Side-chain preferences of an antibody Fv against the DEAF1 SAND domain

An arginine projected from a strand of the target, the SAND domain of human deformed epidermal autoregulatory factor 1 homolog (DEAF1), and met two leucines and a glutamate of the starting antibody. All structures and effects on binding described here were inferred by computation, not observed in experiments.

Target sequence: NWDPSVYDSELPVRCRNISGTLYKNRLGSGGRGRCIKQGENWYSPTEFEAMAGRASSKDWKRSIRYAGRPLQCLIQDGILN

Starting Fv: VH: QVQLQESGPGLVKPSETLSLTCTVSGFSVSDNVWHWVRQAPGKGLEWLGVILEEGLIEYNTPFTSRLTISVDTSKNQFSLKLSSVTAADTAVYYCARESFLALLHWGQGTLVTVSS VL: EIVLTQSPDFQSVTPKEKVTITCRASQSVEILFHWYQQKPDQSPKLLIKHIKTSVSGIPSRFSGSGSGTDFTLTINSLEAEDAATYYCQQGFGLPWTFGQGTKLEIK

Numbering ran sequentially along each chain, and antibody residues are marked VH or VL. The arginine, Arg14, shared its strand with Pro12. The site also took in a strand bearing Ser19 and Thr21, and loops bearing Asp3, Asn17, Arg54, Arg65 and Tyr66. Each mutant was compared with the parent, the best design up to that point.

(1) The first mutant carried histidine in place of VH Phe100, a CDR-H3 residue that lay against target Asp3, Tyr66 and Ala67. The swap was predicted to impair binding. Histidine kept all three neighbours and added a hydrogen bond to Tyr66, so the contacts did not explain the setback.

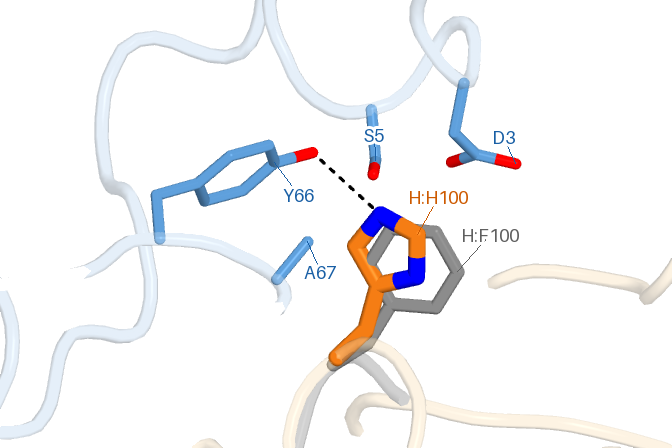
Histidine (orange) in place of VH Phe100 (gray), with target Asp3, Ser5, Tyr66 and Ala67 (blue). The close-ups each come from a single predicted structure, whose polar contacts are dashed; the discussion ignores those that don't recur across predictions.

(2) Threonine stood in place of VL Gly91, which grazed target Ser19 from CDR-L3. This mutant came out far behind in the prediction. Threonine also only grazed Ser19, while VH Leu52 and VH Glu53 lost their packing against target Arg14 and Arg65, respectively. A branched side chain may have distorted the loop and shifted the whole Fv.

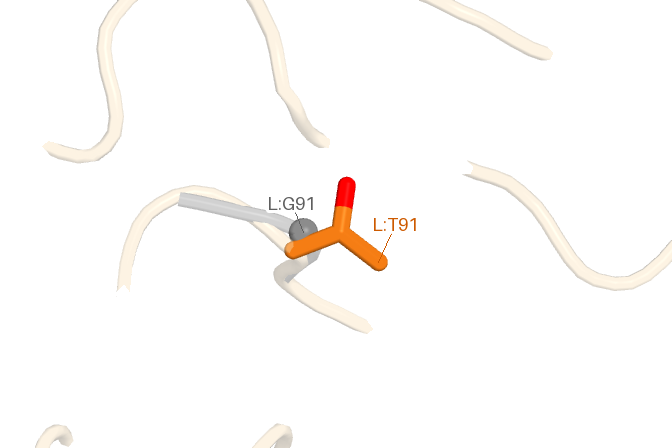
Threonine in place of VL Gly91.

(3) Leucine was tried in place of VL Phe92, whose backbone in CDR-L3 formed a hydrogen bond to target Ser19. Predicted binding hardly changed, and the parent was retained. Leucine merely brushed Ser19 and Gln38, but a new salt bridge from VH Glu53 to target Arg65 perhaps offset the lost bond.

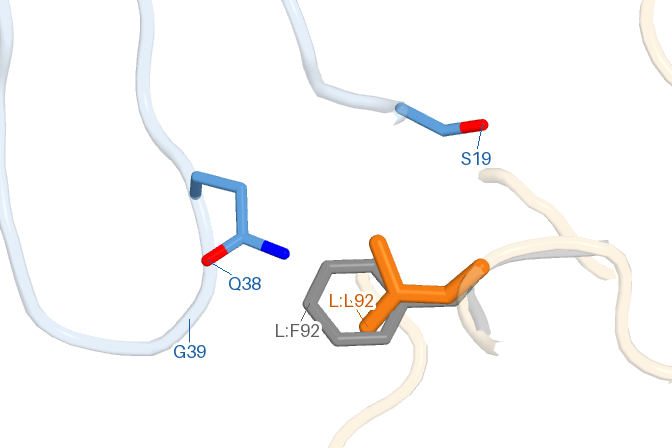
Leucine in place of VL Phe92, with target Ser19, Gln38 and Gly39.

(4) Glutamine went in place of VH Leu52, which rested on target Arg14 and Asn17 from CDR-H2. The mutant was far less likely to bind, by the model. It could not be placed reliably on the target, so a need for nonpolar packing here remained a conjecture.

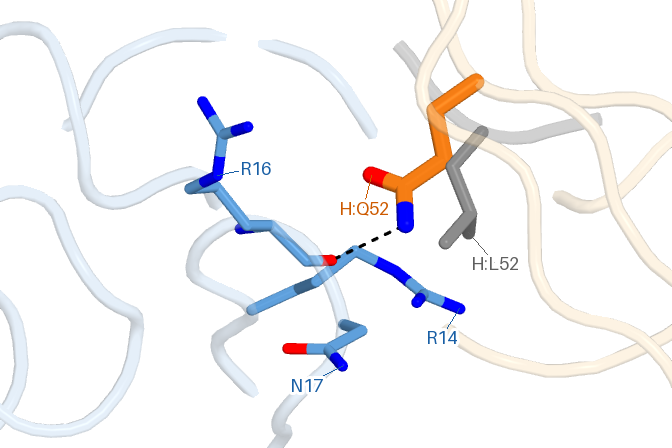
Glutamine in place of VH Leu52, with target Arg14, Arg16 and Asn17.

(5) Glutamine in place of VH Phe100 removed the ring that met target Asp3, Tyr66 and Ala67. A weaker binder was expected. Glutamine preserved those contacts and added hydrogen bonds to Ser5 and Tyr66, which may not have repaid the cost of ordering a flexible side chain and stripping water from it.

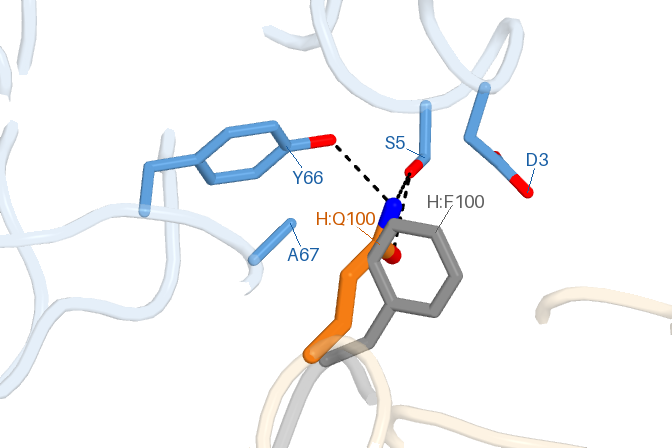
Glutamine in place of VH Phe100, with target Asp3, Ser5, Tyr66 and Ala67.

(6) Methionine stood in place of VH Leu101, which contacted target Pro12, Arg14 and Ser19 from CDR-H3. The swap was predicted to improve binding, and this mutant became the parent. Methionine kept those partners and also reached Val13, suggesting that a longer, unbranched chain fitted the strand more closely.

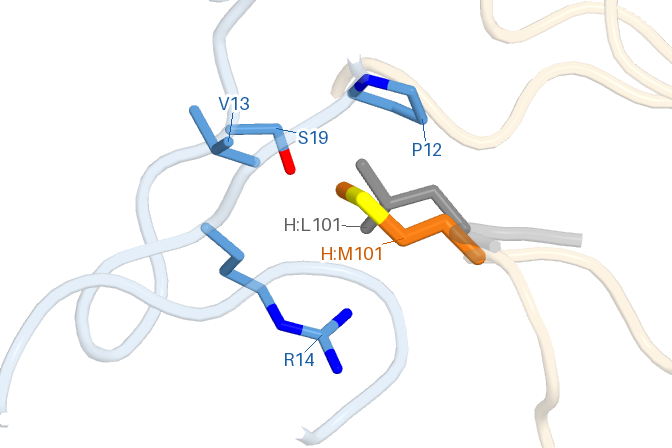
Methionine in place of VH Leu101, with target Pro12, Val13, Arg14 and Ser19.

(7) Leucine was again put in place of VL Phe92, which now only skimmed target Ser19, Gln38 and Gly39. The prediction came out about level, and phenylalanine stayed. Leucine settled against Ser19 as VH Met101 left it, while VL Glu30 exchanged bonds to target Thr21 and Gly39 for bonds to Tyr23 and Lys37. Gains and losses seemingly cancelled.

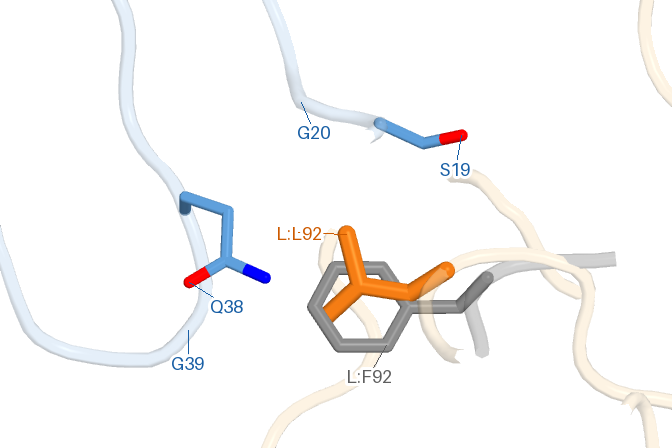
Leucine in place of VL Phe92, with target Ser19, Gly20, Gln38 and Gly39.

(8) This mutant had asparagine in place of VL Leu32, a CDR-L1 residue lying against target Pro12. It was expected to be a much weaker binder. Asparagine made only glancing contact with Pro12 and Ser19, and VH Met101 drew away from the latter. A small amide probably covered the nonpolar proline ring poorly.

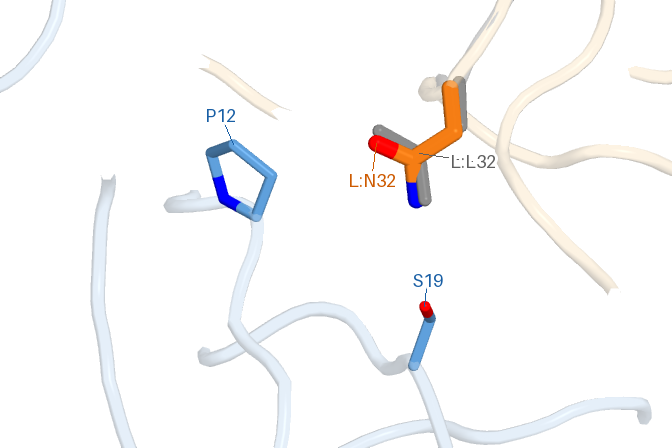
Asparagine in place of VL Leu32, with target Pro12 and Ser19.

(9) Leucine went in place of VH Glu53 in CDR-H2, which formed a salt bridge with target Arg14 and leaned on Arg65. Modelled binding was essentially unchanged, and the swap was not kept. Leucine retained only the Arg65 contact, so either the bridge contributed little or nonpolar packing made up for it.

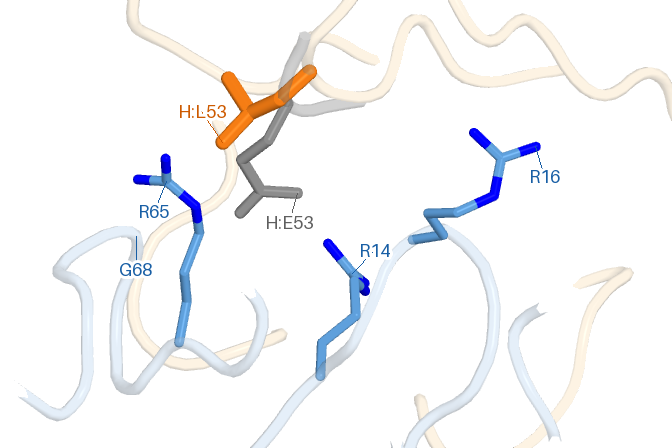
Leucine in place of VH Glu53, with target Arg14, Arg16, Arg65 and Gly68.

(10) Histidine was tried in place of VH Phe100, which still touched target Asp3, Tyr66 and Ala67 but now adjoined VH Met101. The mutant came out ahead in the prediction and became the parent. Histidine made the same contacts as in mutant 1, including the Tyr66 hydrogen bond, leaving the reversal unexplained by them. The methionine, the only difference between the two parents, may have let the ring sit more favourably.

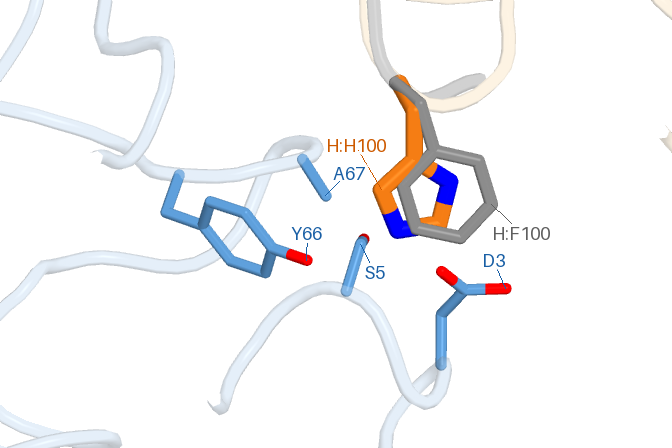
Histidine in place of VH Phe100, with target Asp3, Ser5, Tyr66 and Ala67.

(11) Asparagine stood in place of VL Glu30, which hydrogen-bonded from CDR-L1 to target Thr21 and the Gly39 backbone. Binding was predicted to be slightly impaired. Asparagine held only the Gly39 bond, and VL Leu32 lost its packing on target Pro12. New contacts elsewhere, including VL Ile31 against target Thr21, may have softened the loss.

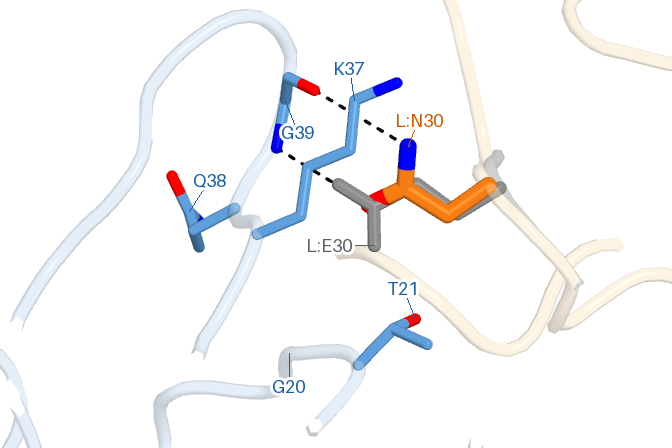
Asparagine in place of VL Glu30, with target Thr21, Lys37 and Gly39.

(12) The next mutant carried leucine in place of VL Ile31, a CDR-L1 neighbour of target Pro12. By the model it was more likely to bind, and it became the parent. Leucine lay against Glu10 and Thr21 instead. Moving the branch point away from the backbone probably helped it span both strands.

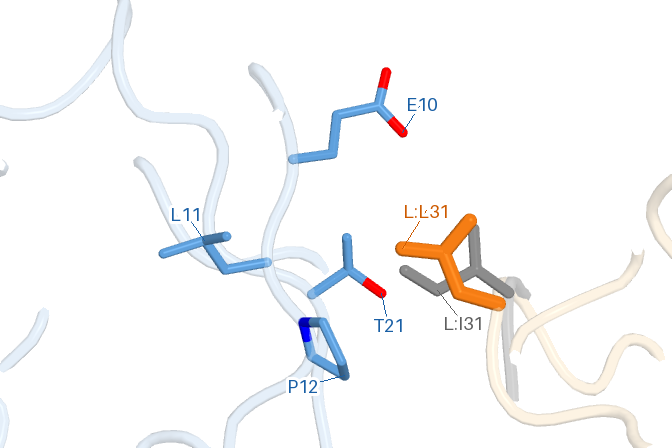
Leucine in place of VL Ile31, with target Glu10, Leu11, Pro12 and Thr21.

(13) Aspartate in place of VH Glu98 shortened the CDR-H3 side chain that formed a salt bridge with target Arg14. The swap was predicted to impair binding severely. That bridge survived, although the one from VH Glu54 to target Arg65 and the packing of VL Phe92 on target Ser19 did not. Reaching the arginine with a shorter acid may have pulled other loops out of position.

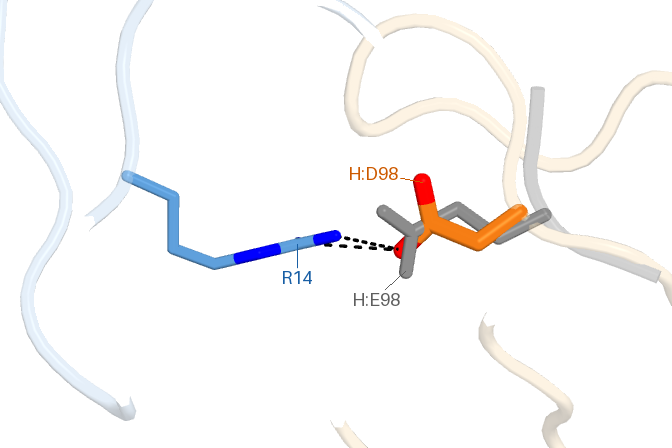
Aspartate in place of VH Glu98, with target Arg14.

(14) Leucine returned in place of VH Met101, which lay along target Pro12, Val13 and Arg14. The prediction put this mutant far behind. Leucine touched the same three residues, but VH Glu54 lost its bridge to target Arg65 and VL Leu31 left target Thr21. Methionine's advantage therefore seemed to lie in overall fit more than in reaching Val13.

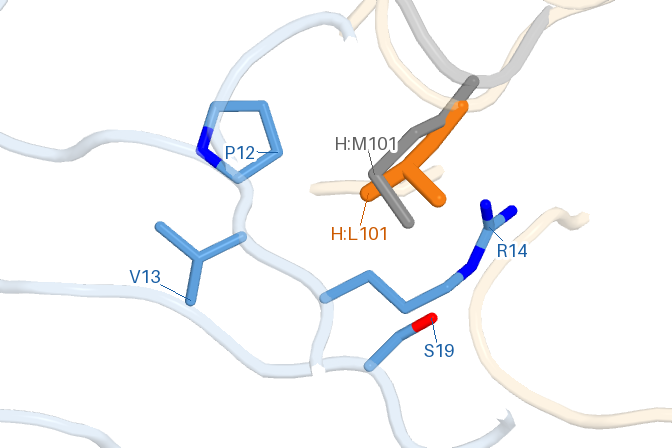
Leucine in place of VH Met101, with target Pro12, Val13, Arg14 and Ser19.

(15) Asparagine was retested in place of VL Glu30, now beside VL Leu31 and still bonded to target Thr21 and Gly39. The mutant was expected to be a weaker binder. Asparagine kept the Gly39 bond and touched Lys37, while VH Glu58 and VL Leu94 lost packing on target Asn17. As before, it appeared too short to hold Thr21 as well.

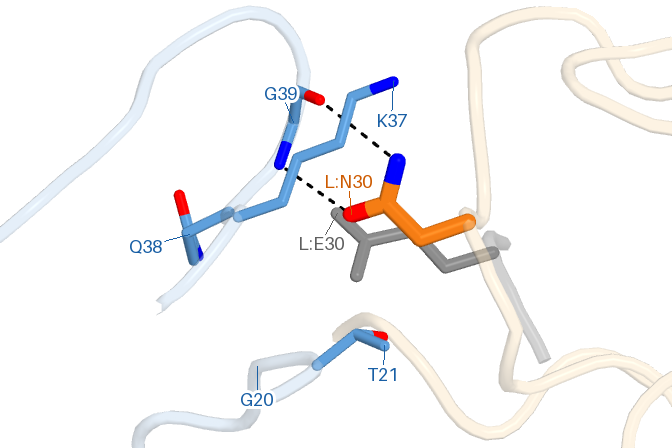
Asparagine in place of VL Glu30, with target Thr21, Lys37 and Gly39.

(16) Leucine went in place of VL Phe92, which in this parent both rested on target Ser19 and bonded to it through the backbone. The mutant was less likely to bind, by the model. Leucine kept the packing without the bond, VL Glu30 changed partners, and VL Leu94 left target Asn17. Since the swap had twice been neutral, phenylalanine's value apparently depended on its surroundings.

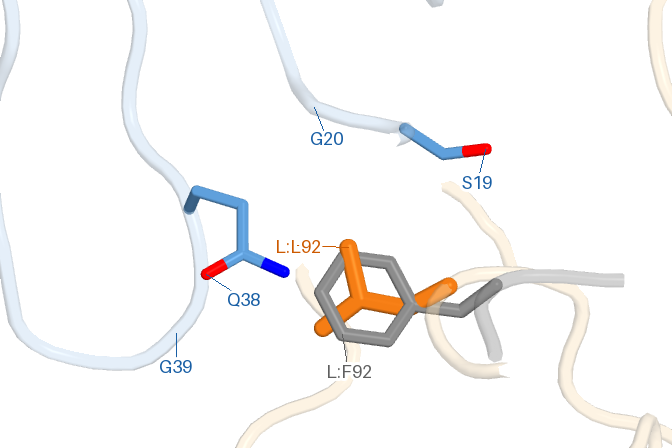
Leucine in place of VL Phe92, with target Ser19, Gly20, Gln38 and Gly39.

(17) Glutamine stood in place of VH Glu53, which paired with target Arg14 and lay against Arg65. This mutant came out behind in the prediction. Glutamine kept Arg65 but traded the salt bridge for a hydrogen bond to the Gly68 backbone, and VH Glu54 lost its bridge to target Arg54. Because leucine had been tolerated in an earlier parent, the wider rearrangement may have mattered more than the missing charge.

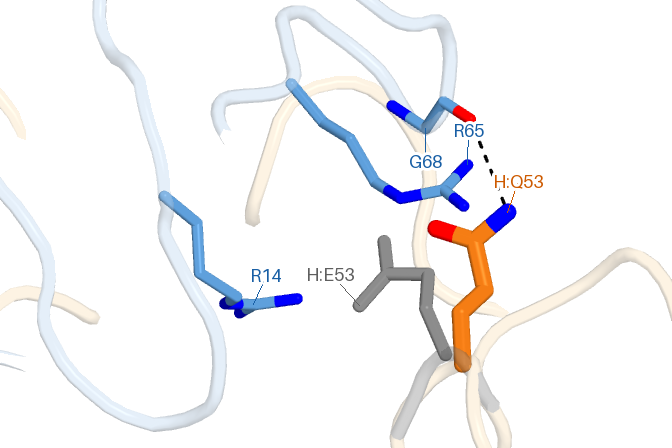
Glutamine in place of VH Glu53, with target Arg14, Arg65 and Gly68.

The best design overall was mutant 12, which combined VH His100, VH Met101 and VL Leu31. It was expected to be a far stronger binder than the starting Fv, and its interface was modelled with confidence.

Final Fv: VH: QVQLQESGPGLVKPSETLSLTCTVSGFSVSDNVWHWVRQAPGKGLEWLGVILEEGLIEYNTPFTSRLTISVDTSKNQFSLKLSSVTAADTAVYYCARESHMALLHWGQGTLVTVSS VL: EIVLTQSPDFQSVTPKEKVTITCRASQSVELLFHWYQQKPDQSPKLLIKHIKTSVSGIPSRFSGSGSGTDFTLTINSLEAEDAATYYCQQGFGLPWTFGQGTKLEIK

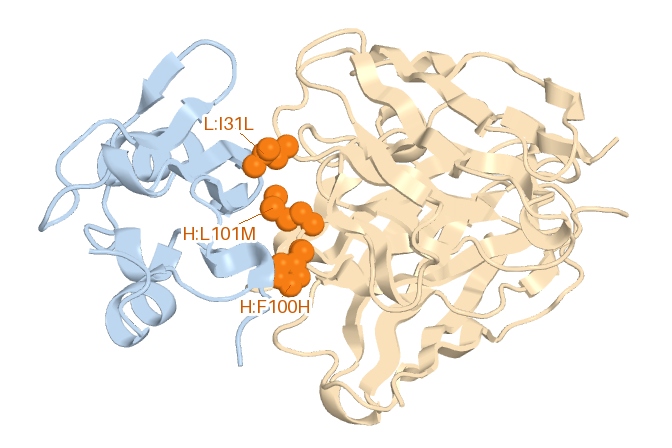
The final complex, with the target pale blue, the Fv pale orange and the side chains that differ from the start as orange spheres.

Taken together, the predictions favoured a binder that met target Arg14 with a full-length glutamate at VH 98, flanked by leucine at VH 52 and flexible methionine at VH 101. Around target Glu10, Pro12 and Thr21, they favoured leucines at VL 31 and 32, with a glutamate at VL 30 long enough to bond to both Thr21 and Gly39. At VH 100 they preferred a ring against target Asp3, Tyr66 and Ala67. Histidine led only beside methionine, and its Tyr66 hydrogen bond was absent from the final model. VH Glu54 paired with target Arg54 and Arg65, and VH Glu58 bonded to target Asn17, although neither was varied.

The predictions weighed most heavily against polar amides at VH 52 and VL 32, a shorter acid at VH 98, a return to leucine at VH 101, and threonine in place of VL Gly91. VH Glu53 and VL Phe92 tolerated leucine in earlier parents, but neither swap tried at those positions in the final design was favoured. Throughout, a side chain's fit among its neighbours appeared to count for more than an added hydrogen bond.